Client: The target is a GYD family protein from Devosia, with this sequence: MSKYIMLLNWTDQGIKTIKDSAGRYDAAKASAKQAGITFEAVYMTFGQYDQLIVADAPSDEAIATFILRASALGNVRGTTLKAFDESQYRKITAAV

The starting design is a minibinder of 72 residues: SAEELRELDAFRQRLIDELRRRLEEAGDPDVEEKVEELGDVGAALIESVEEGNMSADGARRIMRAHRDRLLQ

Co-folded model of the target and the binder:
């Protein structure tokens, strides 16, 4: 399992139907679980991005496939970061 | 309401049955996986309606959109 941070913006379609956004999140969370992906946290954010989702996924391929399928619905677009948690961060930096 | 939730579950089941039929007719290799996904998505949306977090009409729209994606 690896950690990922998804940084998302609503598309024109997504913002025009913003009242459906929470339901779309619930649907995405359920769909992700079938692929072994767990959404750990979601935030609506000010600034450059509209949403931030922290996820655990079994592989890069699993999260990439999920992101493409979710984005194809046309409500969000974004960038995904592979992330290292605090324990990993401390280990990596100690080994320098 | 209980009646609204029952109607929504019946709608979910009809979408599942339709998806299965269309995927089988198309010879799709992932029929069971896709049917299960739509079922789980629908169940999560029904729970959100029950909790007061969305409308039944919204749940129907999102289920249809998800069904349509699975047919592509």
């Amino acid at each position: 399992m690896s950690k990922y941070i998804m940084l998302l913006n609503w598309t024109d379609q997504g913002i025009k139907t913003i009242k459906d956004s929470a339901g779309r999140y619930d649907a995405a969370k359920a769909s992700a679980k079938q692929a072994g992906i767990t959404f750990e946290a979601v935030y609506m954010t000010f600034g450059q991005y509209d949403q931030l989702i922290v996820a655990d996924a079994p592989s890069d391929e699993a999260i990439a496939t999920f992101i493409l399928r979710a984005s194809a619905l046309g409500n969000v677009r974004g960038t995904t970061l592979k992330a290292f948690d605090e324990s990993q961060y401390r280990k990596i930096t100690a080994a320098v | 309401s209980a009646e609204e939730l029952r109607e929504l579950d019946a709608f979910r089941q009809r979408l599942i049955d339709e998806l299965r039929r269309r995927l089988e007719e198309a010879g799709d290799p992932d029929v069971e996986e896709k049917v299960e996904e739509l079922g789980d998505v629908g169940a999560a949306l029904i729970e959100s309606v029950e909790e007061g977090n969305m409308s039944a009409d919204g749940a129907r729209r999102i289920m249809r959109a998800h069904r349509d994606r699975l047919l592509q």

Where do they meet?

Consultant: Every structure and outcome here is a computed prediction, and none is a measurement. The site is a helical surface of the target, running from D20 to Q34 and taking in R69 to L73. The binder's second helix sets E37 against target S31 and Q34, V41 against A27 and S31, and L45 against G23 and A27, while S48 hydrogen bonds to D26. M54, in a binder loop, touches target G23. From the third helix, R61 pairs with target D20, I62 covers G23 and R24, and the binder's R69 lies against the target's R69 and L73.

Client: How does E37N fare, in the binder's second helix?

Consultant: It is predicted to be very harmful. E37 hydrogen bonds to target S31 and lies along S31 and Q34, whereas the asparagine candidate cannot be placed on the target with confidence. The shorter polar side chain may fail to cover that patch. The start remains the running best.

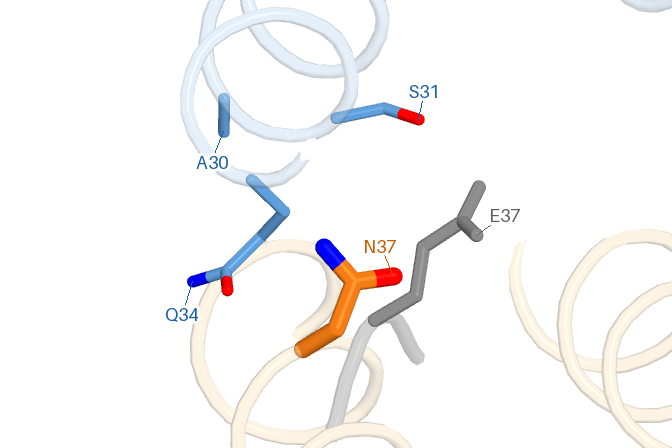
Binder E37N is shown with the old side chain in gray, the new one in orange, and target A30, S31 and Q34 in blue. In every panel, a dashed line is a polar contact in that particular model; only those that persist from model to model count as bonds in the text.

Client: What about I62H, in the third helix?

Consultant: That is predicted to be neutral and is not kept. Histidine still touches target R24 but leaves G23. Binder N53 gains contact with target A22 and G23, while binder E37, V41 and L45 lose some packing and E51 nears the like charge of target D26. The gains and losses may cancel.

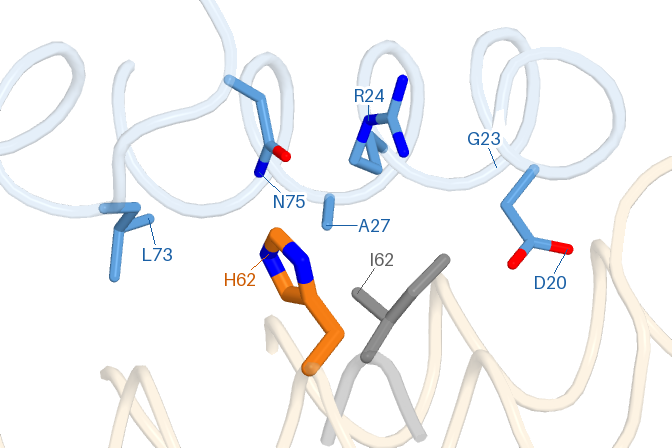
Binder I62H is shown with target residues including G23, R24 and A27.

Client: And E37T?

Consultant: It comes out far behind in the prediction. The glutamate's contacts with target S31 and Q34 give way to no reliable arrangement of the complex. Threonine, like asparagine, is short and polar, and may share its shortcoming.

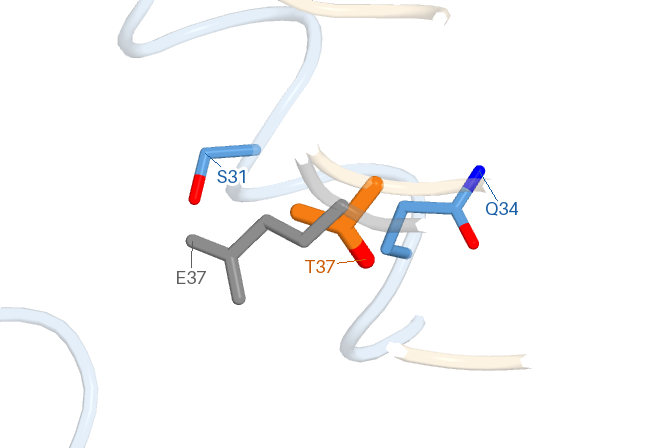
Binder E37T appears beside target S31 and Q34.

Client: What does E37L do?

Consultant: It is predicted to be harmless, though no improvement, so E37 stays. Leucine lies against target S31 and Q34 without the hydrogen bond. This suggests that the position mainly needs enough hydrocarbon surface, which both leucine and the stem of glutamate supply.

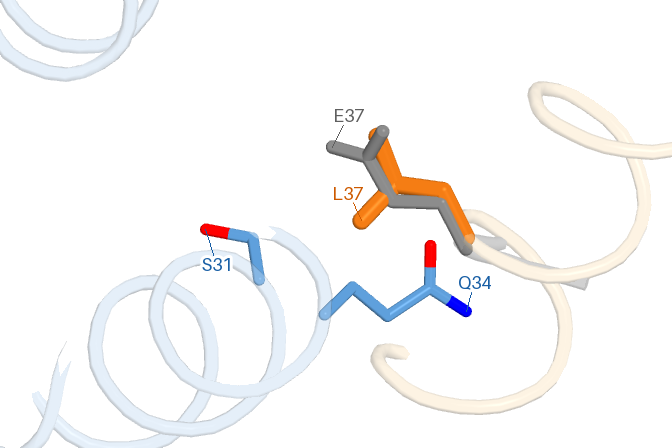
Binder E37L is drawn with target S31 and Q34.

Client: How about M54I, in the loop?

Consultant: This change is predicted to be beneficial and makes the new running best. Methionine touches target G23, while isoleucine covers A22 as well, although binder E37 loses its packing against target S31. Alanine and glycine leave a helix surface exposed, and a compact branched side chain plausibly sits well on it.

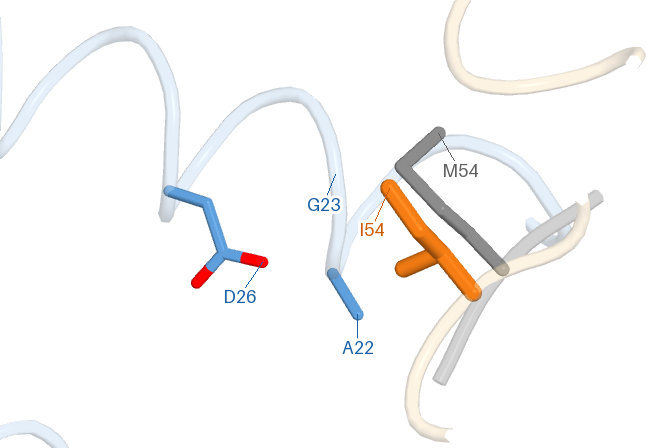
Binder M54I is shown near target A22, G23 and D26.

Client: And A2P, in the first helix?

Consultant: The prediction is neutral, and A2 stays. Neither residue makes lasting contact with the target, and proline is generally tolerated at the start of a helix.

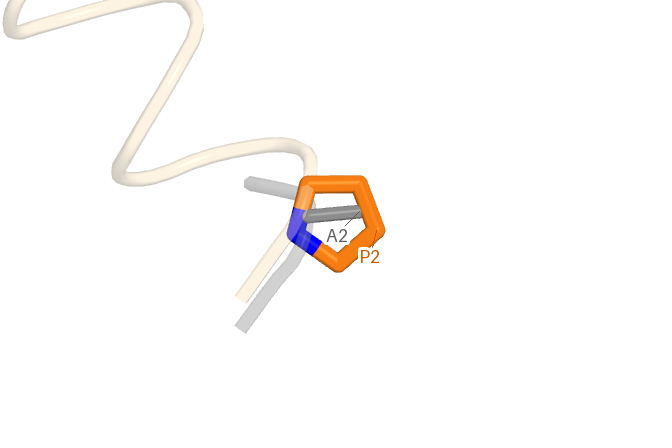
Binder A2P is shown with no target residue near enough to draw.

Client: What happens with A44M, in the second helix?

Consultant: It is expected to hurt and is dropped. Alanine only grazes target D26 and A30, while methionine presses against both, and binder E37 regains its packing on target S31. The added contacts do not explain the decline.

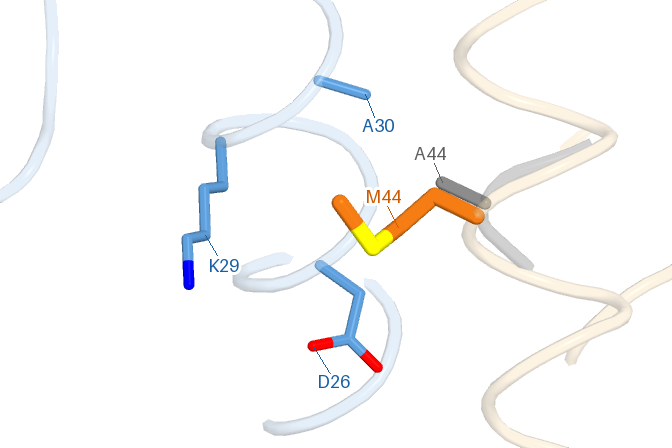
Binder A44M appears with target D26, K29 and A30.

Client: What about E36A, in the same helix?

Consultant: That candidate comes out level in the prediction and is not adopted. Either residue merely brushes target Q34, so this side chain probably contributes little.

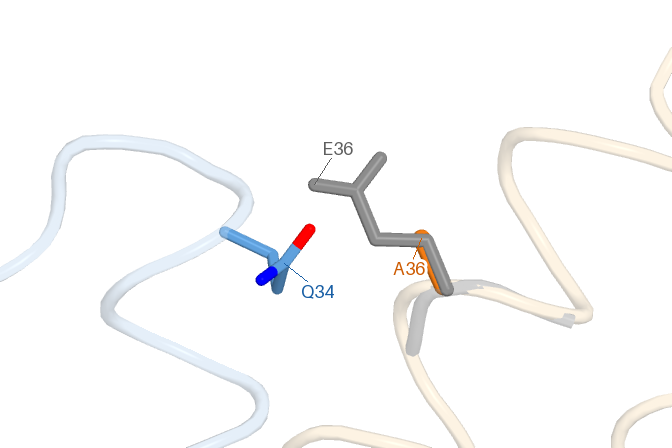
Binder E36A is drawn beside target Q34.

Client: And R61Q, in the third helix?

Consultant: It is predicted to be strongly deleterious. R61 forms a salt bridge with target D20, and with glutamine the binder has no dependable placement. Glutamine is shorter and uncharged, so the charge pair may be an anchor for the interface. R61 stays.

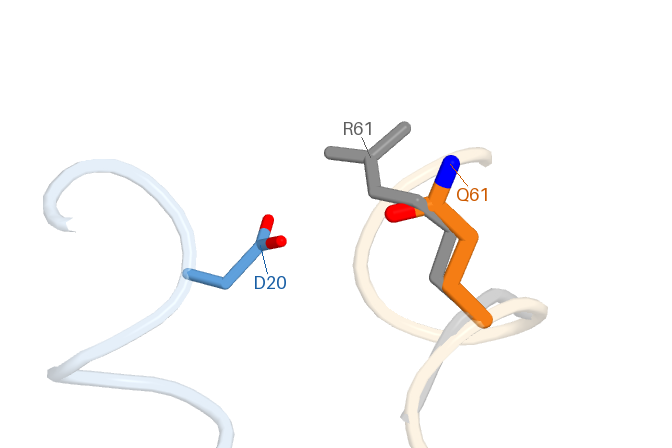
Binder R61Q is shown with target D20.

Client: How does N53R do, in the loop?

Consultant: It comes out ahead in the prediction and joins M54I in the running best. N53 has no steady partner, whereas arginine forms a salt bridge with target D26. Its reach and positive charge probably account for the gain. Meanwhile, binder E37 trades its hydrogen bond to target S31 for packing.

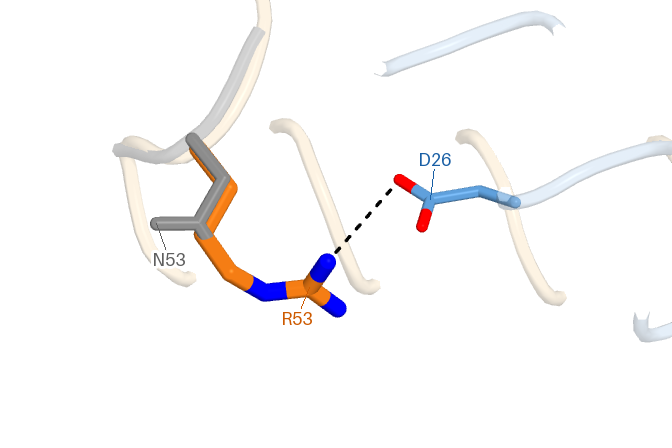
Binder N53R appears beside target D26.

Client: What about R69Q, in the binder's third helix?

Consultant: This is predicted to be helpful and is carried forward. The binder's arginine lies against target L73 and R69, bringing like charges together. Glutamine keeps the L73 contact and hydrogen bonds to the backbone of target R69, which also gains a salt bridge with binder E37. Relief of repulsion and the new polar contacts may both contribute.

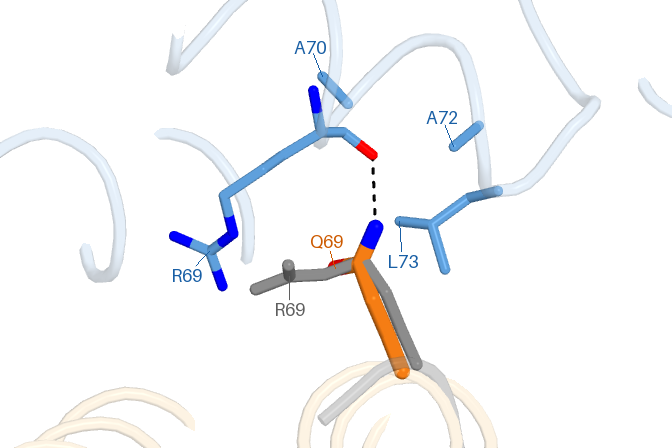
Binder R69Q is drawn with target R69, A70, A72 and L73.

Client: And D40L, in the second helix?

Consultant: It is expected to make little difference, so D40 stays. Aspartate hydrogen bonds to target Q34, while leucine only skims A30 and Q34. A new backbone hydrogen bond between binder E33 and target Q34 may compensate.

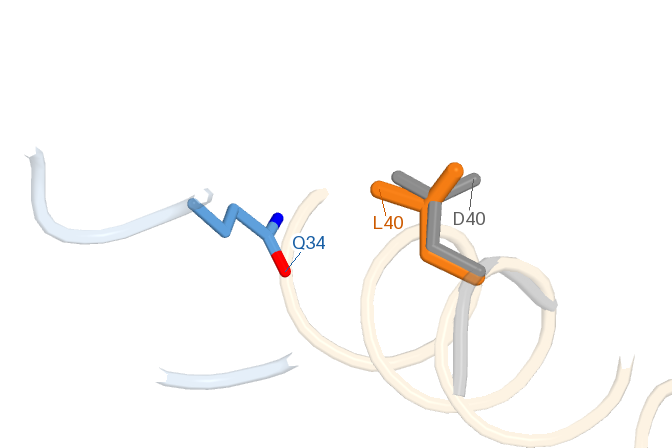
Binder D40L is shown near target Q34.

Client: What does I62V do?

Consultant: It is predicted to be harmless, and the running best keeps I62. Valine covers target G23 and R24 as isoleucine does, so the extra carbon seems dispensable.

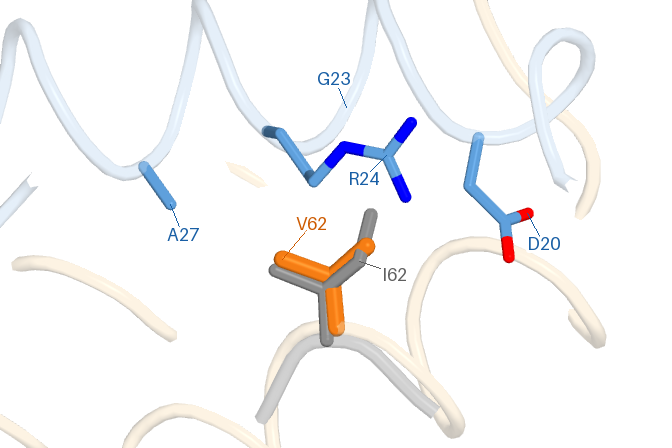
Binder I62V appears with target D20, G23, R24 and A27.

Client: How about V41L, in the second helix?

Consultant: That change is expected to hurt badly and is dropped. In the running best, valine sits against target A27, A30 and S31. Leucine keeps only A27, and binder E37 loses its packing on target S31. These small target residues probably let the helices approach closely, leaving little room for a longer side chain.

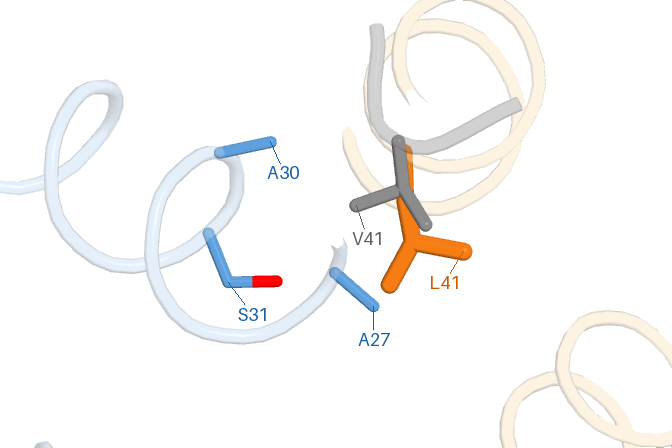
Binder V41L is drawn with target A27, A30 and S31.

Client: And S48K, further along that helix?

Consultant: It comes out behind in the prediction, so S48 stays. Serine hydrogen bonds to target D26, while lysine rests against it without forming a salt bridge. An opposite charge apparently cannot replace a well-placed hydroxyl here.

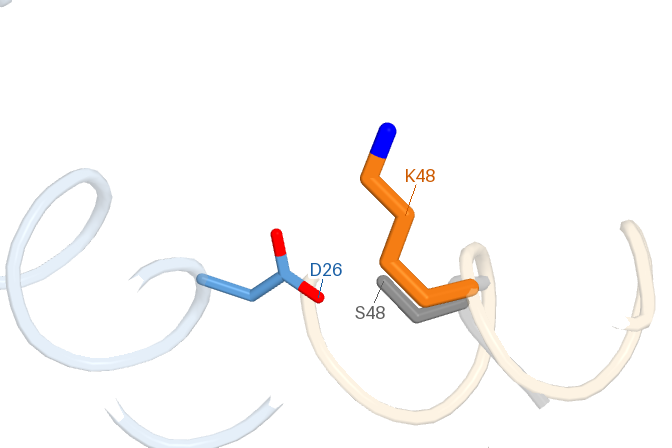
Binder S48K is shown beside target D26.

Client: What about I54M, restoring the loop's methionine?

Consultant: It is predicted to be deleterious, and I54 stays. Methionine keeps target G23 but loses A22. Binder E37 regains its hydrogen bond to target S31 and binder H66 meets target A27, apparently without making up the loss. Both directions of this swap favor isoleucine.

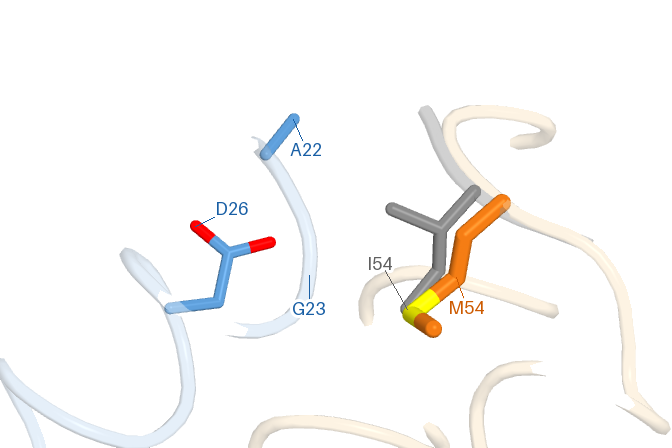
Binder I54M appears near target A22, G23 and D26.

Client: Which candidate is best overall?

Consultant: The one carrying M54I, N53R and R69Q, which comes out far ahead of the start in the prediction and has a confidently modelled interface. Its sequence is: SAEELRELDAFRQRLIDELRRRLEEAGDPDVEEKVEELGDVGAALIESVEEGRISADGARRIMRAHRDQLLQ

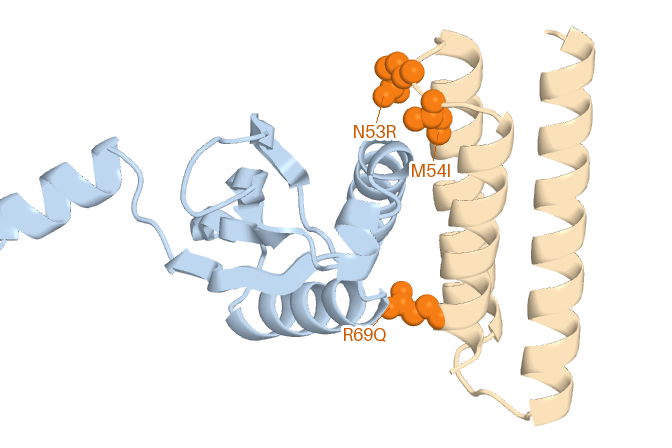
The whole final complex shows the target in pale blue and the binder in pale orange, with the side chains that differ from the start as orange spheres.

Client: So what does this target want from a binder?

Consultant: The predictions favor closely fitting hydrophobic side chains over the target's small residues, from A22 to S31. On the binder, that means valine at 41 and isoleucine at 54, alongside L45, which no candidate varies. Position 62 is more forgiving, accepting isoleucine, valine or histidine. Position 37 appears to need a side chain that can lie along target S31 and Q34, as glutamate and leucine do.

Around that patch, they favor matched polar partners: binder R61 for target D20, binder R53 and S48 for target D26, and an uncharged glutamine at binder 69 beside the target's R69. They argue against short polar residues at 37, extra bulk at 41 or 44, lysine at 48, methionine at 54, losing the arginine at 61, and facing the target's R69 with another arginine.